# Mutations at the interface between a minibinder and a SnoaL-like protein

The target was a SnoaL-like domain-containing protein from Pseudovibrio. Its binding site comprised several strands and adjoining loops, which an 86-residue minibinder faced mainly with its second, third and fourth helices.

Target sequence: METAYTIANRINSFFQNLDEGQWKTAQESLFDPVYLEDALCGAEPACQTSPQLAMDRMKAFLTRFDASLHYISNIIVESQEQKACARLYSTRTYHKTGASPPGFLKIYGIYEMSLVNSGGQWQIDFLKFSERFREGSSALLDLEPDAE

Starting binder sequence: GLSPEERELARQLEEIARRFRAAAARELPGASEEEREGITDYFLDIVKFSPAKIPFVARFSDEDMAVAARRYAAQYRKEQARKAGQ

Here is the predicted structure of the unmutated complex.
Amino acid sequence: METAYTIANRINSFFQNLDEGQWKTAQESLFDPVYLEDALCGAEPACQTSPQLAMDRMKAFLTRFDASLHYISNIIVESQEQKACARLYSTRTYHKTGASPPGFLKIYGIYEMSLVNSGGQWQIDFLKFSERFREGSSALLDLEPDAE
Amino acid sequence: GLSPEERELARQLEEIARRFRAAAARELPGASEEEREGITDYFLDIVKFSPAKIPFVARFSDEDMAVAARRYAAQYRKEQARKAGQ
């Protein structure tokens, strides 16, 4: 029970950090190496990568928008000793003020994840998003990411 | 009987095991046979626990497998040190 709650809280925190632009904190939730499959972040076909490169991909994707919300629900966690997996539903919502109508994109799908406990901390070593359907304007995906 | 899906997952696991063992032998020359076996079992146990992960690990390049061998060895050693300190 406490372990499953801790893992679910880690997953919730990861997505909150992404939506709040806390890139370094989100990166700390990722194991080295991490395996990423997410077409929206350009990780299709799936690739093994580093936490920094995975975060670079996600940041490049998310900074195209002025707001994002990763709603997650129906989280089912299984764990044994130092390993865990999770499956959850997600609505990935992106908004850009002033974009051609509609100025939003919602993508509905499923995350499948696995985590390993490293030094008492649960870190994501596998992250796969499978889209079911979307609503809104895919043209938002053509927006430029923020430059630094 | 296994279903066709279960047979394919079993085949993929056998290939993953073969390739990881080869990578561990190359990447961990200072490790004893016992330690390499422990690291291999640790990695395979993690992969098997998350069946969704199996097809992706089966597609690893040799370089991906080498990275996995080094990183999961480090994780295994960390866990062994934690247990020894109990």

All structures and binding effects were computed, not measured. Each variant was made from the running best, initially the starting binder, and compared with it. Mutations always refer to the binder.

## Contacts around target D125 and K83

The verdict on K53E was sharply reduced predicted binding. In helix 3, binder K53 had formed a salt bridge with target D125, hydrogen-bonded to target S114 and rested against target F126. The variant could not be placed reliably, plausibly because glutamate turned the attraction to that aspartate into repulsion.

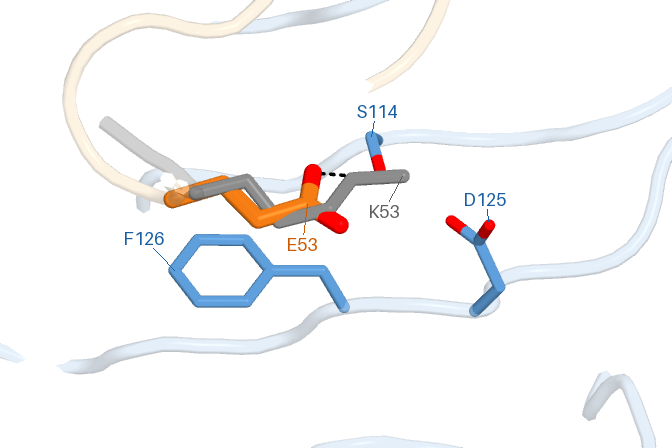
K53E is shown with the old side chain in gray, the new one in orange and target S114, D125 and F126 in blue. Each close-up shows one of several predicted models, with close polar atoms joined by dashes; some don't hold up in repeat predictions, and the text doesn't count them.

Carrying Y72K and E79S in helix 4, the binder was predicted to bind far less readily. Binder Y72 had lain against target F31 and P33 and hydrogen-bonded to target D125, while binder E79 had hydrogen-bonded to target Q82. No dependable complex emerged. Loss of aromatic packing was a possible cause, but neither mutation was tested alone.

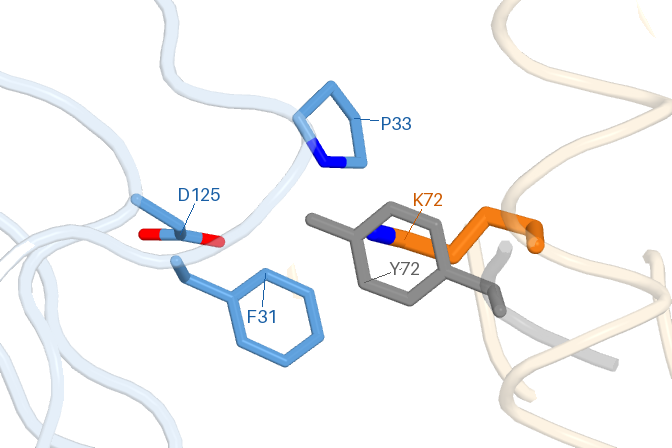
Y72K is shown with target F31, P33 and D125.

With D45I included, the binder was expected to outbind the running best. In helix 2, the aspartate had only grazed target K83, whereas isoleucine packed against it, suggesting that the lysine's hydrocarbon stem was a more useful partner here than its charge. Binder Q75 also gained a hydrogen bond to the backbone of target D32. D45I was carried forward.

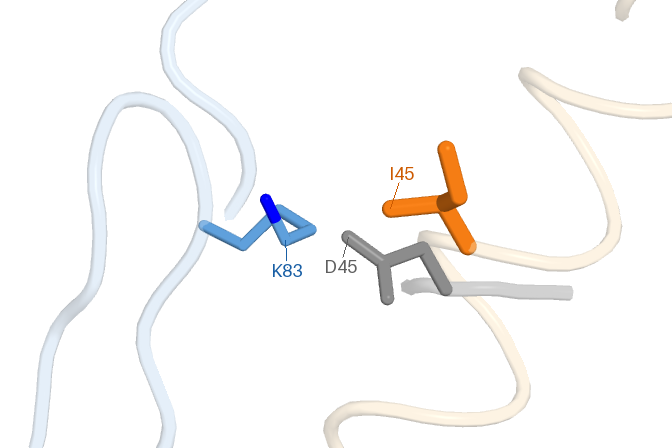
D45I is shown with target K83.

As a result of A52E and K53R, predicted affinity fell steeply. Arginine preserved the lysine's contacts, but binder position 52 exchanged packing against target F126 for a negative charge near target E112. Repulsion was the likelier explanation, although a cost from the bulkier arginine could not be excluded.

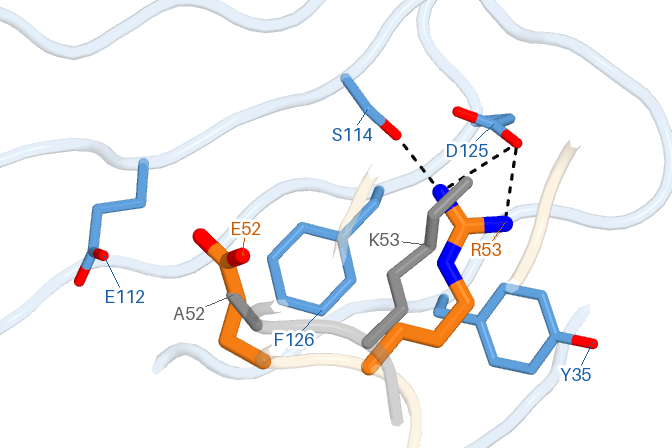
A52E and K53R are shown with target Y35, E112, S114, D125 and F126.

## Along helix 4

For R71A, the verdict was much weaker predicted binding. Binder R71 had packed against target D32 and P33 and formed a salt bridge with the aspartate. Alanine reached only the proline, and new hydrogen bonds elsewhere apparently did not compensate for the missing charge pair.

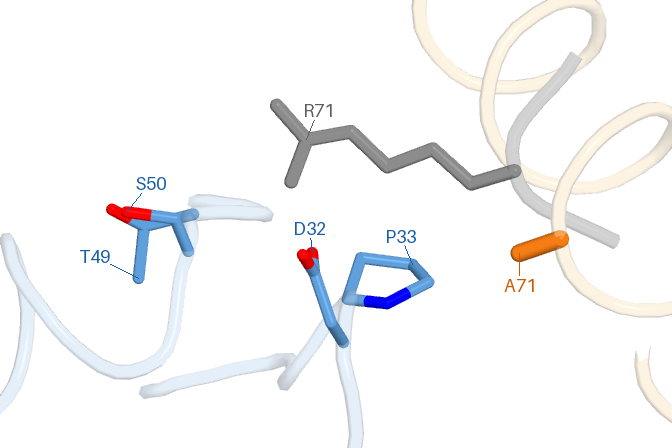
R71A is shown with target D32, P33, T49 and S50.

Bearing E79A, the binder was predicted to bind less readily. In the running best, binder E79 hydrogen-bonded to the backbone of target G119, while alanine made no lasting contact. The longer polar side chain probably helped tether the helix to this loop.

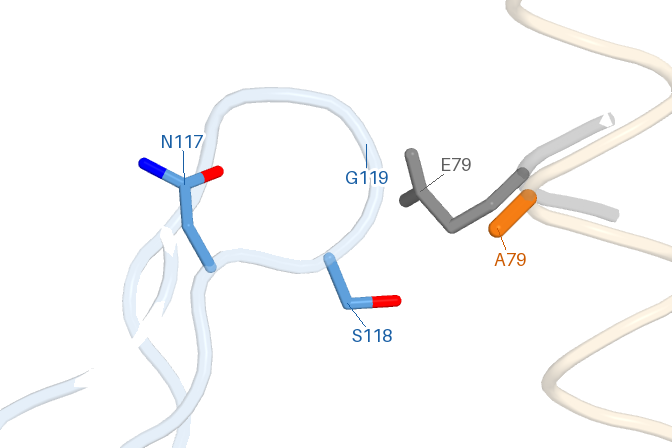
E79A is shown with target N117, S118 and G119.

Once D64E was included, the binder was expected to outperform the running best. Glutamate kept the backbone hydrogen bond to target Q48 and added packing against target A46 and Q48. Its extra methylene presumably supplied reach without altering charge. D64E was retained alongside D45I.

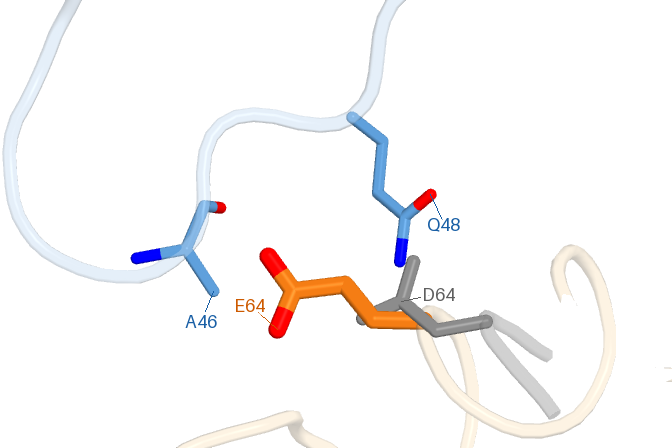
D64E is shown with target A46 and Q48.

## The strand surface and its flanking loops

Following S50L, computed affinity dropped markedly. Binder S50, a loop residue, had only brushed target S114 and F126, and leucine packed against both and against target M113. However, binder A52, K53 and R59 lost contacts with target E112, Y35 and E37, respectively, suggesting that the added bulk displaced helix 3.

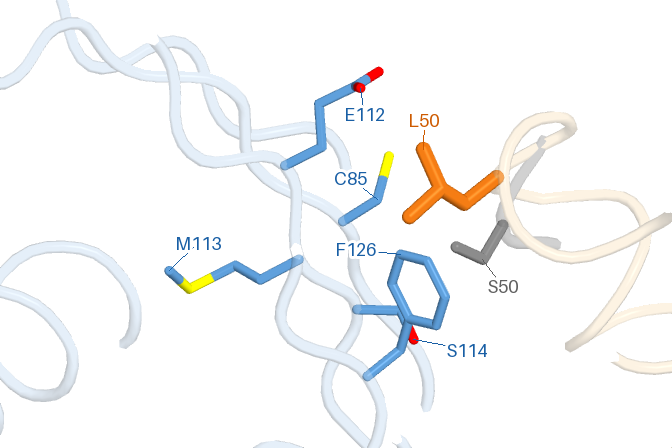
S50L is shown with target C85, E112, M113, S114 and F126.

The prediction for R71I was greatly reduced binding. Isoleucine packed against target D32 and P33 but could not form the arginine's salt bridge. Together with R71A, this implied that nonpolar contact was no substitute for positive charge here.

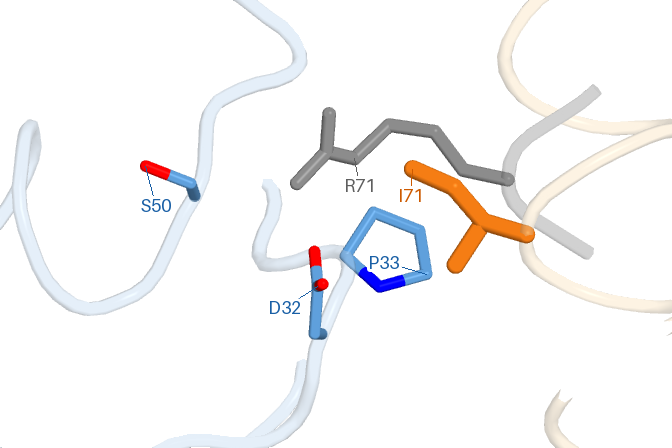
R71I is shown with target D32, P33 and S50.

With I45F and R82K, the modelled binder bound far less readily. Phenylalanine kept the contact with target K83 and added target Q80, while lysine lay against target G119 as arginine had. These contacts did not explain the decline, which could not be assigned to either mutation.

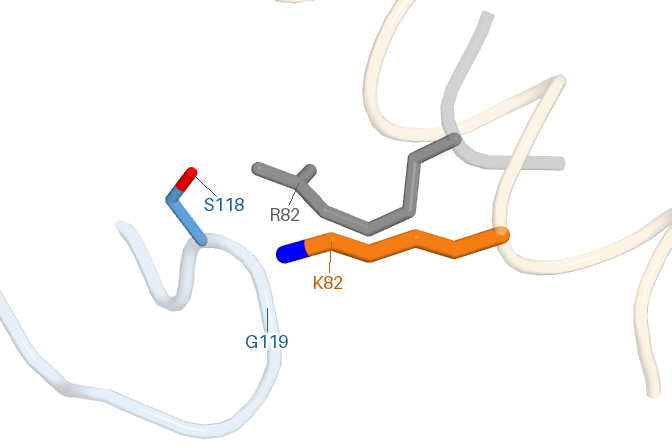
R82K is shown with target S118 and G119.

With I45D in place, the binder was expected to fall well short of the running best. This reversion gave up the packing against target K83, reinforcing the inference that isoleucine suited the position better than aspartate, despite the nearby positive charge.

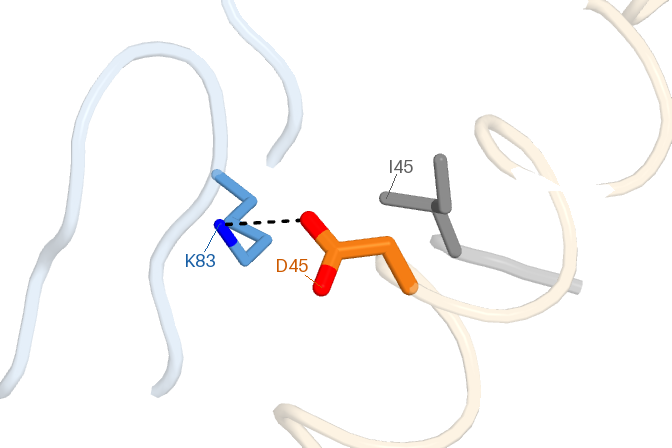
I45D is shown with target K83.

As a result of F60W, predicted affinity decreased. Binder F60, in a loop, had touched target Y35 and Q48, whereas tryptophan retained only the tyrosine contact. The larger ring may have fitted this space less well.

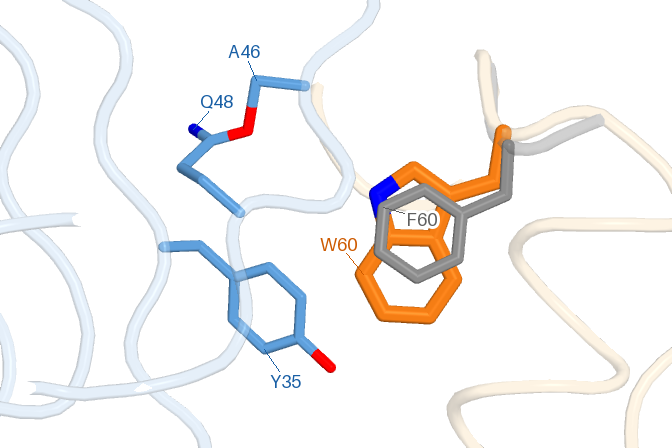
F60W is shown with target Y35, A46 and Q48.

The verdict on A68G was a large loss of predicted binding. Alanine had made only marginal contact with target Y35, as glycine did with target Q48, so direct contacts explained little. Glycine's flexibility may have destabilized helix 4.

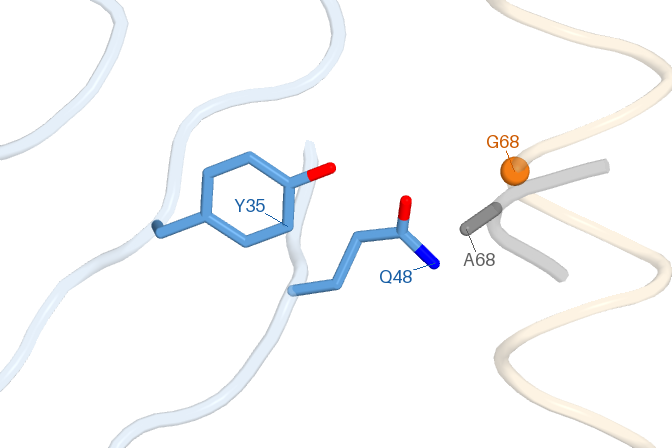
A68G is shown with target Y35 and Q48.

Carrying I46A, the binder was predicted to engage the target much less readily. Binder I46 in helix 2 had packed against target V116, while alanine touched target K83 instead. The shorter side chain probably left a useful hydrophobic patch uncovered.

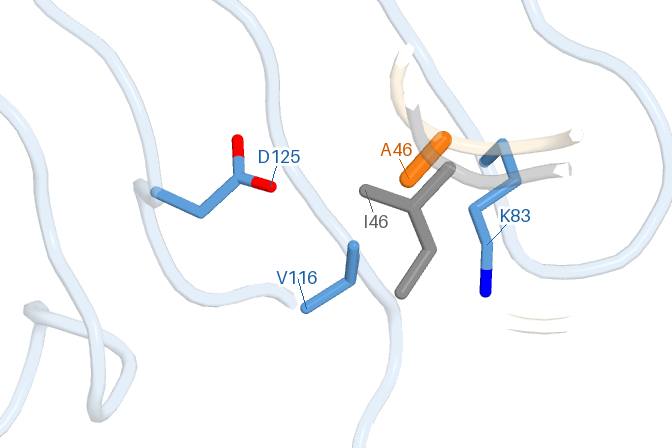
I46A is shown with target K83, V116 and D125.

## Acidic target residues and their surroundings

When R59I was included, the binder was expected to trail the running best by a wide margin. Binder R59 in helix 3 had formed a salt bridge with target E37 and rested against target P45. No reliable binding arrangement was found, perhaps because isoleucine lacked arginine's charge and reach and was less favorable in a helix.

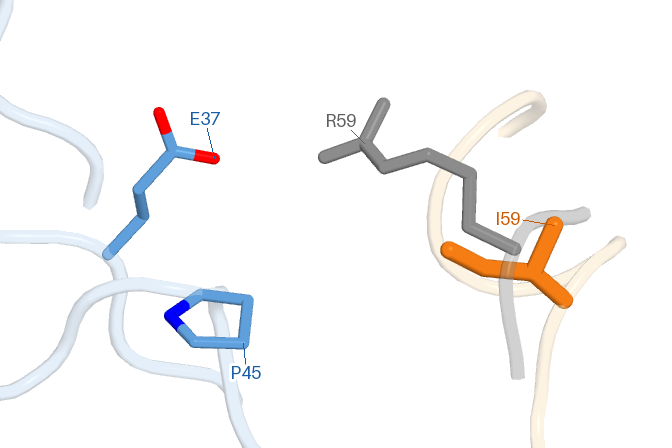
R59I is shown with target E37 and P45.

After S50I and R59L, predicted affinity fell sharply. The binder's placement became uncertain, so new contacts could not be assessed. The pair enlarged the small loop residue beside target S114 and F126 and removed the charge facing target E37; either change could have been responsible.

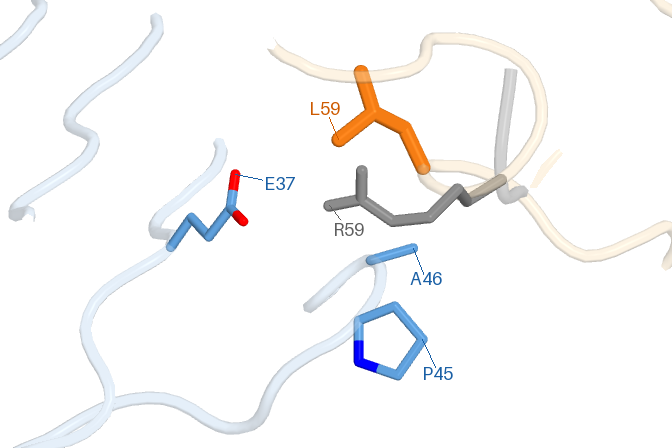
R59L is shown with target E37, P45 and A46, with the variant superimposed on the earlier design's pose.

For K53Y, the verdict was severely reduced predicted binding. Lysine had packed against target Y35 and F126 while pairing with target D125, and tyrosine yielded no trustworthy complex. As with K53E, loss of the positive charge was a likely cause.

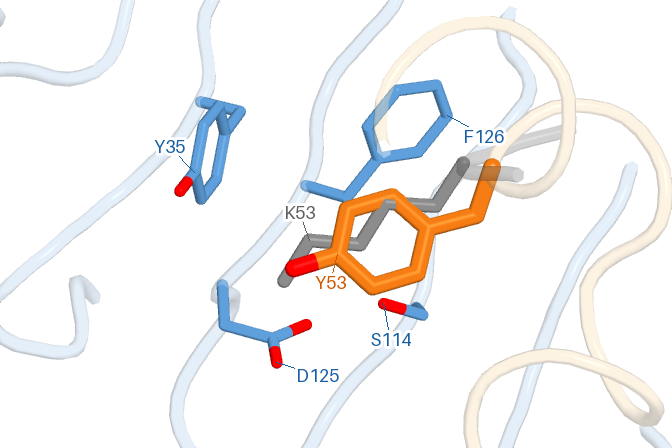
K53Y is shown with target Y35, S114, D125 and F126.

Bearing R71E, the binder was predicted to bind far less readily. An acid replaced the arginine that had paired with target D32 and touched target P33 and S50, and no convincing orientation remained. Every replacement tried here thus pointed to a need for the salt bridge.

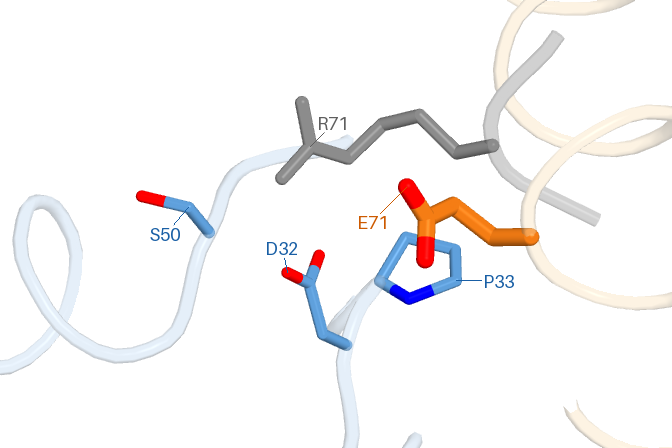
R71E is shown with target D32, P33 and S50.

With F60L and R82Y included, the binder was expected to outbind the running best. Leucine kept the contact with target Q48 but released target Y35, while tyrosine extended the packing at target G119 to target G120. Glycines expose backbone that can suit a flat ring, although neither mutation could be credited separately. Binder K53 regained a hydrogen bond to target S114, and binder R59 lost its salt bridge with target E37, suggesting that this bridge was not indispensable. Both mutations were kept.

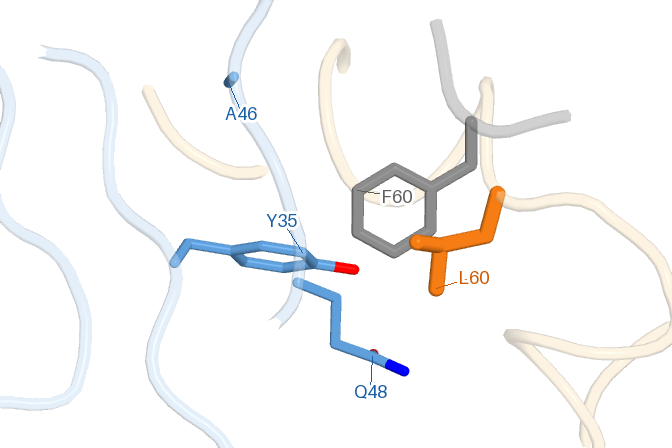
F60L is shown with target Y35, A46 and Q48.

## The whole interface

The best design combined D45I, F60L, D64E and R82Y. It was predicted to bind far better than the starting binder, and its interface was modelled with confidence.

Final binder sequence: GLSPEERELARQLEEIARRFRAAAARELPGASEEEREGITDYFLIIVKFSPAKIPFVARLSDEEMAVAARRYAAQYRKEQAYKAGQ

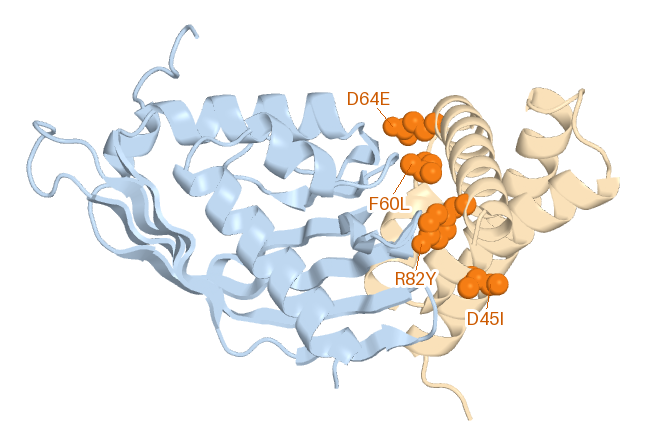
The final complex is shown with the target in pale blue, the binder in pale orange and the side chains that differ from the start as orange spheres.

The predictions favored positive side chains opposite the target's aspartates: binder K53 at target D125 and binder R71 at target D32. They also favored isoleucines at binder positions 45 and 46, against target K83 and V116, and glutamates at binder positions 64 and 79, reaching target Q48 and G119. Binder L60 and Y82 were favored as a pair, and binder R59 was best retained, for less certain reasons. Binder F49, F56 and Y72 supplied aromatic packing in both the starting and final designs, although none was tested alone.

The predictions argued against removing or reversing the charge at binder position 53 or 71, and against aspartate at binder position 45, alanine at 46 or 79, bulky aliphatic residues at 50, tryptophan at 60 and glycine at 68. More tentatively, they disfavored an acid near target E112. Added packing was not enough in itself, and the favored variants all kept the salt bridges to target D32 and D125.